Biochemist: The target is a DUF971 domain-containing protein: MSPISEIVNPIGVELDETARVMRIRWDDGHLGEWRWTDLRRACPCALCAGEGNLPGVVTLETYLTPEQTTMERVKWIGRYALAPIWADGHDTGLFTYLRLREICQCAEHLPSTDDA

The starting antibody Fv, numbered sequentially along each of its heavy (HC) and light (LC) chains, is: VH: QVQLLESGGKLVKPGGSLRLSCAASGFTFSKHYMIWIRQAPGKGLEWISYILKDNRYAIYADSLMGRFTISRDNAKNSLYLQMNSLRTEDTAVYYCARMNDVPVTPKGTIPIIDHWGQGTLVTVSS VL: DIVMTQSPLSLPVTPGEPASISCRSSQSVVDMNGNNMLEWYLQKPGQSPQLLIYLASNRASGVPDRFSGSGSGTDFTLKISRVEAEDAGVYYCMQSVQTPYTFGGGTKVEIK

Here is the predicted structure of the unmutated complex.
């Protein structure tokens, strides 16, 4: 089930170095947010996530260094994806904007941990 | 000096298969997205497919999906195109090309196609 | 698919005179950050294509300053201020904002 059935386009991307989040404003008015550490753990590349029968090297329990979780730059792939460029030099993970909307950590999409 | 050298183009019969290779040198191959583009004789350019830094992420032109497979071997600095079920309309010069990142803001880059190989001719004919 | 339409298809030019090539897209080629995802390539006779202009208006390394690109959105122009014999060939525009990446049909520049 997809809560987003319309074609939506990002219209702005911000890296907030103090909060260590990436934010995307979409053309439907939504403001999406992702913690850098969570994006690195969700990296879909073959090394981090695994490929075929080979397990990935990044799990929920894997210690990630500050360099591995500092997003220095972003590579823009047309209108459909971005690839973070991390301070450790890792840049092989491609996140589609559809995927990013699925894992958005904004108040509208993320179950609140503060409600606990 | 960036160099891309395609090989493997030859005459094949319709329904046949062929594997093209592209040898890369003069740059760190594993850090670049790679692309195949073709040009039928006397015609314009047609994008076939690109591949990111590993074999997990490849995107194809819809009309070629299922018949062509792009792959790379970063240890051998090589890009490949496996072509199956060849048709006469697949007759073309096949180019490999490199994408290279250009900065557009202090925090953002965009990959662009900045270097093409010499091409290798594939002829599909009875 | 985004259709790229170039004009003219053929452009005979006297050496030393200006040339202008138009490229129009069926949809905007602007990405989410306002970048025009539009490149120009030159294919000289018997050669593979070479990059001239990237992101609508930036000259690639080694490209003479007589080449300039302009435009935005759906309407783009490549200009050559004074054509030289070595500029002969087929010029292609390409969009890379979405797959499939698509090229214009080409403009053949001929030196008269």
């Amino acid at each position: 089930m997809s809560p987003i059935s319309e074609i939506v386009n990002p219209i702005g991307v911000e890296l907030d170095e103090t909060a260590r989040v990436m934010r995307i404003r979409w053309d439907d008015g939504h403001l999406g947010e992702w913690r850098w550490t969570d994006l690195r753990r969700a990296c879909p590349c073959a090394l981090c996530a695994g490929e075929g029968n080979l397990p990935g090297v990044v799990t929920l329990e894997t210690y990630l260094t500050p360099e591995q979780t500092t997003m220095e730059r972003v590579k823009w792939i047309g209108r459909y994806a971005l690839a973070p460029i991390w301070a450790d030099g890792h840049d092989t993970g491609l996140f589609t904007y559809l995927r990013l909307r699925e894992i958005c950590q904004c108040a509208e999409h993320l179950p609140s941990t503060d409600d606990a | 000096q960036v160099q891309l050298l395609e090989s493997g183009g030859k005459l094949v019969k319709p329904g046949g298969s062929l594997r093209l290779s592209c040898a890369a040198s003069g740059f760190t191959f594993s850090k670049h997205y790679m692309i195949w583009i073709r040009q039928a004789p006397g015609k314009g350019l047609e994008w076939i497919s690109y591949i990111l830094k590993d074999n997990r992420y490849a995107i194809y032109a819809d009309s070629l999906m299922g018949r062509f497979t792009i792959s790379r071997d970063n240890a051998k600095n090589s890009l490949y195109l496996q072509m199956n079920s060849l048709r006469t309309e697949d007759t073309a010069v096949y180019y490999c090309a490199r994408m290279n990142d250009v900065p557009v803001t202090p925090k953002g880059t965009i990959p662009i196609i900045d270097h093409w190989g010499q091409g290798t001719l594939v002829t599909v004919s009875s | 698919d985004i259709v790229m339409t170039q004009s003219p298809l053929s452009l005979p030019v006297t050496p030393g005179e200006p040339a202008s090539i138009s490229c129009r897209s069926s949809q905007s080629v602007v990405d989410m950050n306002g970048n025009n995802m539009l490149e120009w390539y030159l294919q000289k006779p018997g050669q593979s294509p070479q990059l001239l202009i990237y992101l609508a208006s930036n000259r690639a390394s080694g490209v003479p300053d007589r080449f300039s690109g302009s435009g935005s959105g759906t309407d783009f122009t490549l200009k050559i201020s004074r054509v030289e014999a070595e500029d002969a060939g087929v010029y292609y525009c390409m969009q890379s904002v979405q797959t499939p990446y698509t090229f214009g049909g080409g403009t053949k520049v001929e030196i008269k």

Structural biologist: All the structures and outcomes we discuss are computed predictions, plausible but not verified by measurement.

Biochemist: What does K to Y at position 107 of the HC do?

Structural biologist: HC K107, in CDR-H3, forms a salt bridge with target E17 and a backbone hydrogen bond with target V74. The variant ranks lower, so the starting sequence remains our working design. No reliable binding pose emerges. Losing the charge pair may be costly in this setting.

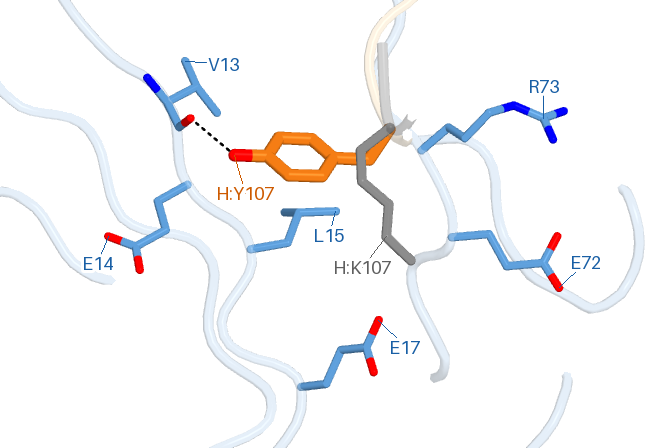
HC K to Y at position 107, with the old side chain gray, the new one orange, and target residues including L15 and E17 blue. These views use one predicted model apiece and draw its polar contacts as dashes; the description keeps to bonds found in a majority of the models.

Biochemist: And N to H at position 33 of the LC?

Structural biologist: LC N33, in CDR-L1, rests against target W76. The mutation is predicted to weaken binding and is dropped. The antibody cannot be placed with confidence, so contacts offer no explanation.

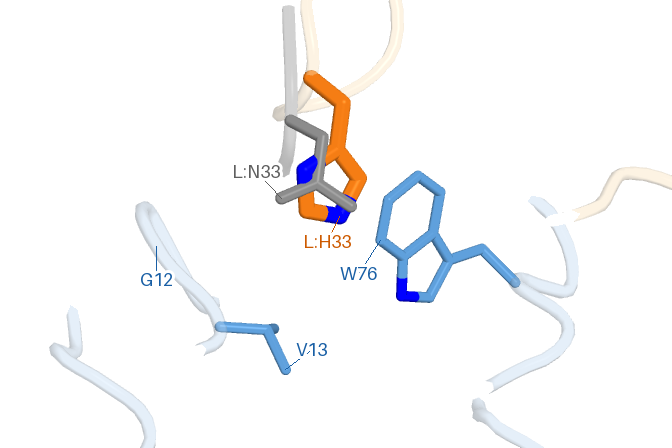
LC N to H at position 33, beside target G12, V13 and W76.

Biochemist: Suppose we combine HC Y to L at position 33, LC D to V at position 31 and LC Q to A at position 98?

Structural biologist: HC Y33, in CDR-H1, lies against target K75 and I77. LC D31 grazes target W76 and G78, and LC Q98 brushes target R79. This variant scores below the working design and is set aside. Its pose is uncertain. Removing the broad aromatic ring might cost packing, but any of the mutations could be responsible.

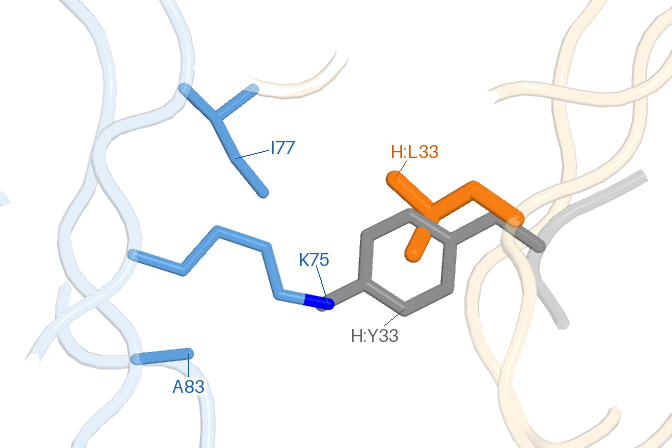
HC Y to L at position 33, with target K75, I77 and A83.

Biochemist: What about HC P to E at position 103, HC T to V at position 109 and LC N to F at position 33?

Structural biologist: HC P103 has no stable partner, HC T109 hydrogen-bonds backbone to backbone with target V74 and W76, and LC N33 touches target W76. The variant ranks higher and becomes the working design.

HC V109 keeps those bonds and adds packing against target R73 and K75. LC F33 spreads across target P10, G12, V13 and W76, while HC E103 finds no steady partner. Elsewhere, some packing shifts and LC backbone bonds to target R79 are lost. Valine suits an extended strand and phenylalanine covers nonpolar surface, so both may help, though neither is isolated.

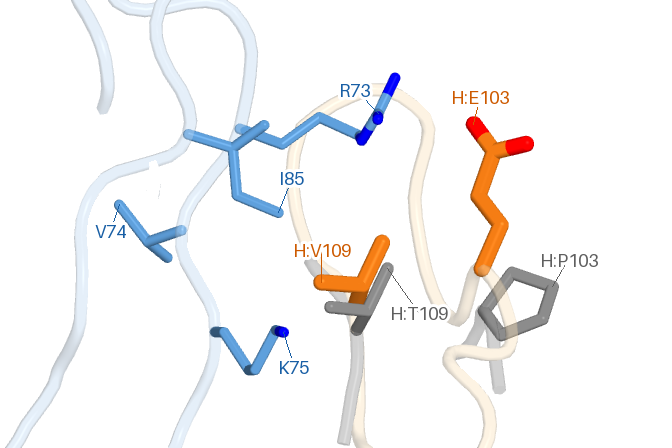
HC T to V at position 109 and P to E at position 103, with target R73, V74, K75 and I85.

Biochemist: How does HC G to F at position 108 fare?

Structural biologist: HC G108 only skims target R73, V74 and W76. The variant scores about level with the working design, so glycine stays. The ring merely grazes target V74, apparently burying little new surface.

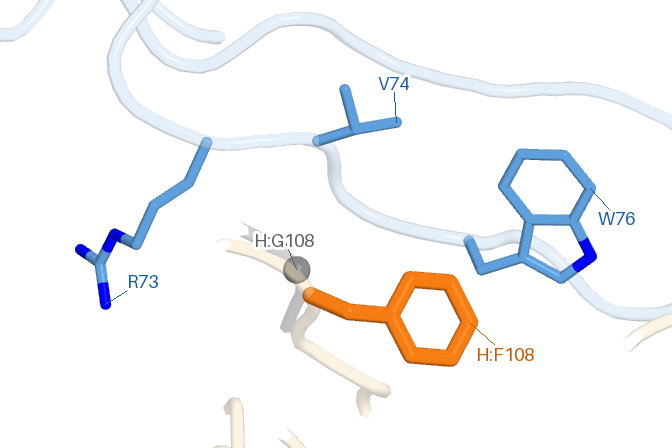
HC G to F at position 108, near target R73, V74 and W76.

Biochemist: Within the HC, what of D to E at position 101, K to R at position 107 and V to P at position 109?

Structural biologist: HC D101 and K107 form salt bridges with target K75 and E17, respectively, and HC V109 pairs with the backbone of target V74 and W76. The combination is predicted to diminish binding greatly and is discarded. There is no dependable pose. Proline lacks the amide hydrogen used in strand pairing, making it a suspect, although the altered charged side chains may also matter.

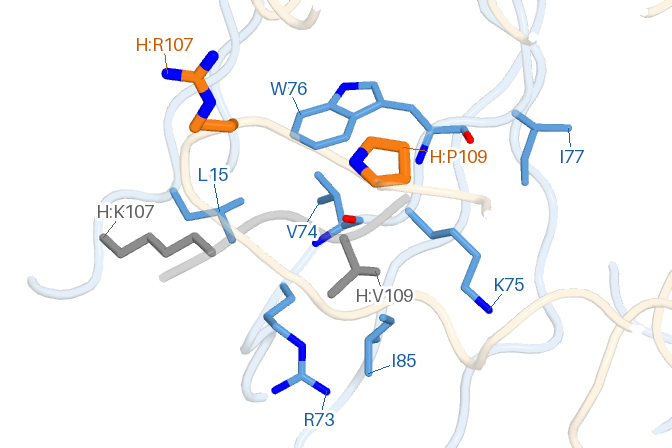
HC V to P at position 109 and K to R at position 107, overlaid on the earlier pose beside target L15 and R73 through I77.

Biochemist: What happens with HC Y to H at position 57, K to Y at position 107 and P to T at position 111?

Structural biologist: HC Y57 contacts target L94, and HC P111 contacts target K75. HC K107 lies against target L15 while bonding to E17 and V74. This variant is superior by the score, and all its mutations carry forward.

HC H57 still meets target L94, and HC T111 has no lasting contact. HC Y107 keeps the bond to target V74, hydrogen-bonds to the V13 backbone, and packs along V13, E14, L15 and R73. HC E103 also gains a salt bridge with target R73. Since the same tyrosine ranks lower alone in the starting sequence, its value probably depends on its neighbors, or the accompanying mutations outweigh its cost.

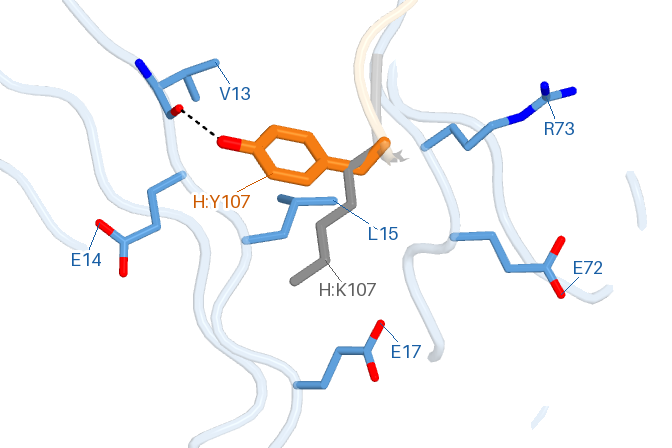
HC K to Y at position 107, among target V13, E14, L15, E17 and R73.

Biochemist: Take HC Y to V at position 50, HC D to Q at position 101 and LC V to D at position 30. What follows?

Structural biologist: HC Y50 lightly touches target I77, HC D101 pairs with target K75, and the LC V30 backbone bonds to target R79. The variant ranks far lower and is not kept. Its placement is unreliable. Glutamine cannot make the salt bridge, which is one plausible cause among these changes.

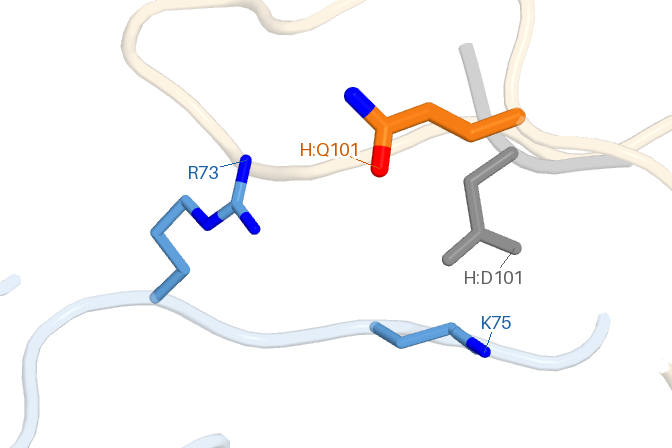
HC D to Q at position 101, superimposed on the earlier pose with target R73 and K75.

Biochemist: What does HC G to F at position 108 do in the current background?

Structural biologist: Here the glycine skims target V74 and W76. The variant is inferior by the score, so glycine remains. The ring reaches target V13, but HC Y107 loses its bond to that residue, HC I110 leaves target W76, and LC M32 trades target I11 for N9. The added bulk seems to displace its neighbors.

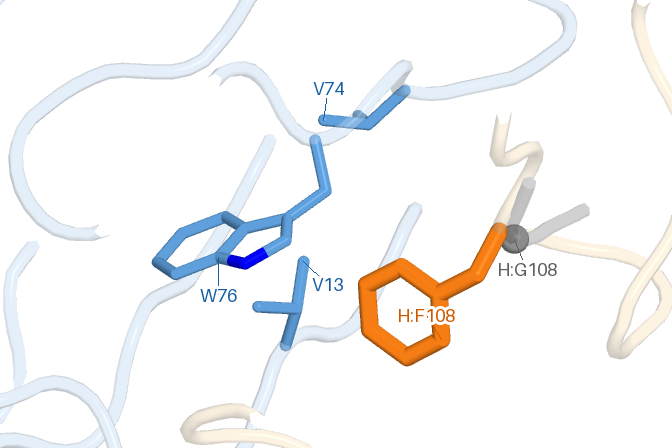
HC G to F at position 108, with target V13, V74 and W76.

Biochemist: And HC G to Y at position 108, with HC I to M at position 110 and LC F to I at position 33?

Structural biologist: All border target W76: HC G108 faintly, HC I110 directly, and LC F33 while also covering target V13. Predicted binding weakens sharply, and the working design stands. No trustworthy pose results, so disrupted packing around the tryptophan is only a guess.

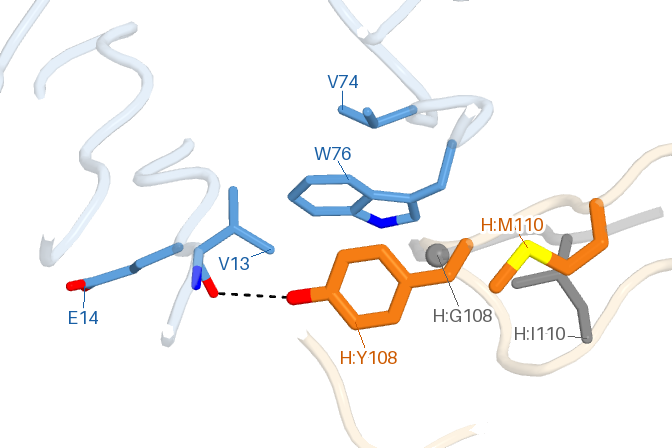
HC G to Y at position 108 and I to M at position 110, near target V13, E14, V74 and W76.

Biochemist: How about HC Y to K at position 107, HC G to Y at position 108 and LC M to F at position 32?

Structural biologist: HC Y107 covers target V13 through L15 and R73, HC G108 makes only glancing contact, and LC M32 sits against target P10, I11 and W76. The variant scores below the working design and is dropped.

HC K107 regains the salt bridge with target E17 but lacks the tyrosine's packing. HC Y108 meets target W76, while LC F32 lies against target N9, P10 and R79. The new contacts may not repay those surrendered.

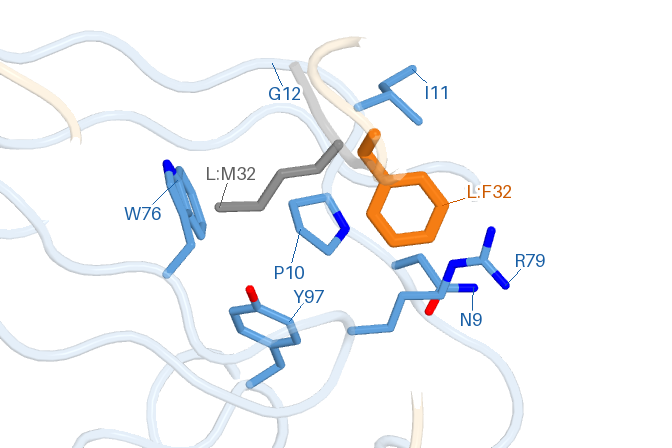
LC M to F at position 32, with target N9, P10, I11, W76 and R79.

Biochemist: What comes of LC D to N at position 31 alone?

Structural biologist: LC D31 both hydrogen-bonds to target W76 and rests against it. The mutation is predicted to boost binding and joins the working design. Asparagine keeps the packing without the hydrogen bond, so the contacts do not explain the gain. Perhaps a neutral amide is easier to bury beside tryptophan than a charge.

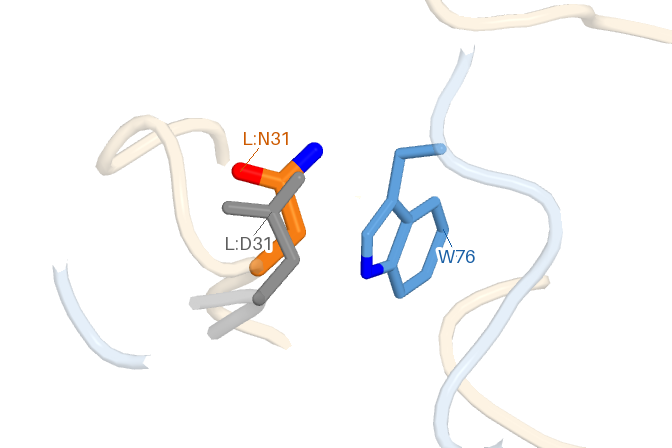
LC D to N at position 31, beside target W76.

Biochemist: And HC K to Y at position 53?

Structural biologist: HC K53, in CDR-H2, forms a salt bridge with target D91 but sits near the positive target K75. The ranking is essentially unchanged, and lysine stays. Tyrosine hydrogen-bonds to target K75. That bond and the relief of repulsion may offset the lost bridge.

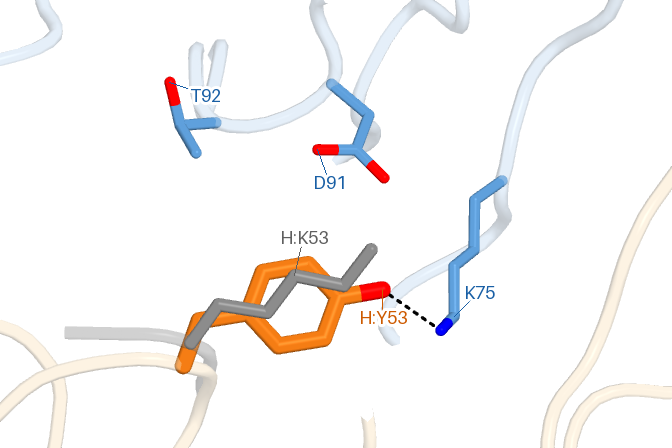
HC K to Y at position 53, with target K75, D91 and T92.

Biochemist: What about HC L to I at position 52?

Structural biologist: HC L52 leans on target L94. The variant scores about the same, so leucine is retained. Isoleucine meets the same partner, suggesting that this nonpolar contact tolerates either shape.

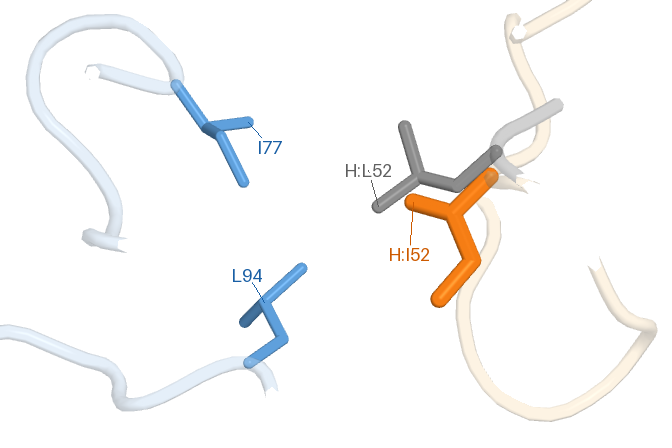
HC L to I at position 52, near target I77 and L94.

Biochemist: Suppose we make HC V to L at position 109, LC F to G at position 33 and LC S to D at position 96?

Structural biologist: HC V109 pairs with the target strand and contacts its R73, K75 and I85 side chains. LC F33 covers target V13 and W76, and LC S96 brushes that tryptophan. This variant is far inferior by the score and is rejected. It has no convincing pose. Stripping away a ring, adding charge near tryptophan and reshaping the strand residue could each contribute.

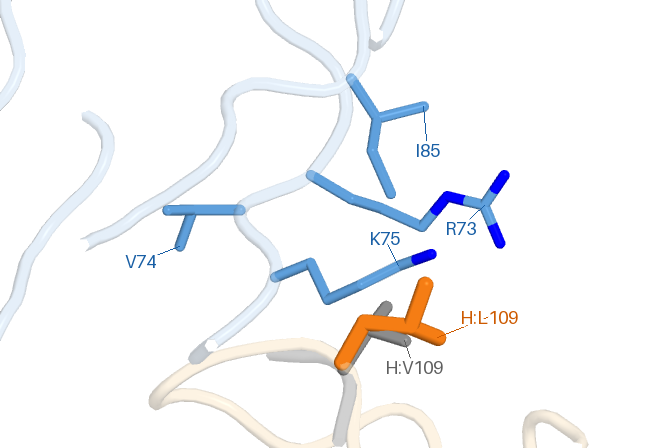
HC V to L at position 109, placed on the earlier pose with target R73, V74, K75 and I85.

Biochemist: With LC N31 present, how does HC G to F at position 108 fare?

Structural biologist: The glycine now just grazes target V74. The mutation is predicted to strengthen binding and is kept. The ring settles against target V13 and V74, and LC M32 gains target Y97, with no contacts lost elsewhere. Only LC position 31 distinguishes this background from the one where the same mutation ranks lower, suggesting that the two loops influence each other's fit.

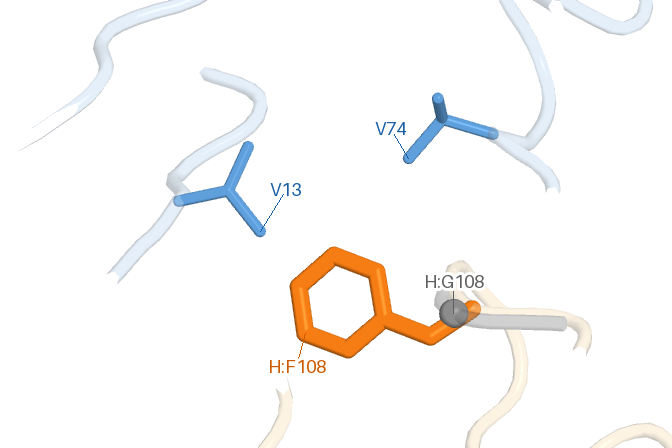
HC G to F at position 108, beside target V13 and V74.

Biochemist: What does HC Y to F at position 33 do?

Structural biologist: HC Y33 lies against target K75 and I77 and hydrogen-bonds to that lysine. Predicted binding hardly changes, and tyrosine stays. Phenylalanine preserves the packing, so the ring probably matters more than the hydroxyl.

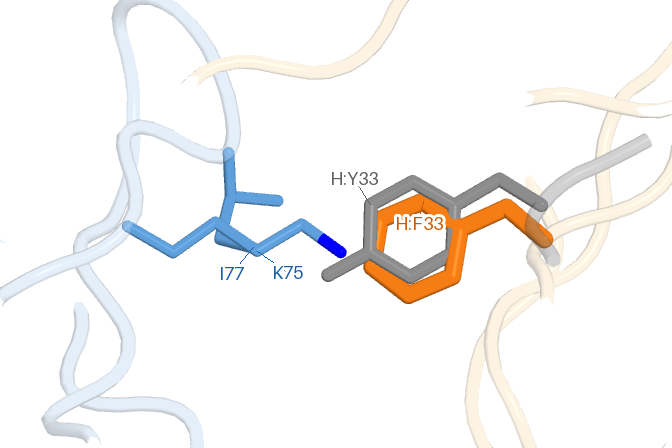
HC Y to F at position 33, with target K75 and I77.

Biochemist: Which design is best overall?

Structural biologist: The one carrying HC H57, E103, Y107, F108, V109 and T111 with LC N31 and F33. It ranks far higher than the start, and its predicted interface is moderately confident. Its sequence is: VH: QVQLLESGGKLVKPGGSLRLSCAASGFTFSKHYMIWIRQAPGKGLEWISYILKDNRHAIYADSLMGRFTISRDNAKNSLYLQMNSLRTEDTAVYYCARMNDVEVTPYFVITIIDHWGQGTLVTVSS VL: DIVMTQSPLSLPVTPGEPASISCRSSQSVVNMFGNNMLEWYLQKPGQSPQLLIYLASNRASGVPDRFSGSGSGTDFTLKISRVEAEDAGVYYCMQSVQTPYTFGGGTKVEIK

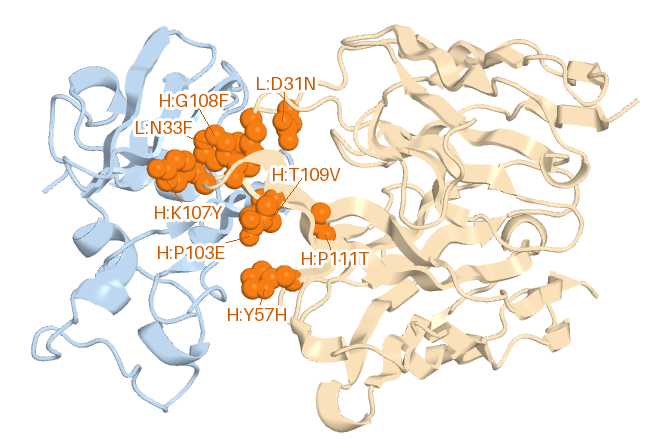
The final complex, with the target pale blue, the binder pale orange, and side chains differing from the start as orange spheres.

Biochemist: So what does this target want from a binder?

Structural biologist: The predictions favor a CDR-H3 that pairs with the backbone of target V74 and W76 through HC positions 107 and 109, with valine suiting 109. They also favor nonpolar cover around target V13, V74 and W76 from HC F108 and I110 and LC M32 and F33, with neutral LC N31 alongside. Aromatics at HC positions 107 and 108 are favored only in some backgrounds.

Around that core, the preferred design sets acidic HC D101 and E103 against target K75 and R73, a ring at HC position 33 against target K75 and I77, and a branched nonpolar side chain at HC position 52 against target L94.

The predictions caution against proline in the paired strand, replacing HC D101, shrinking LC F33 and placing negative charge beside target W76, though most of those warnings come from combined mutations whose individual effects remain uncertain.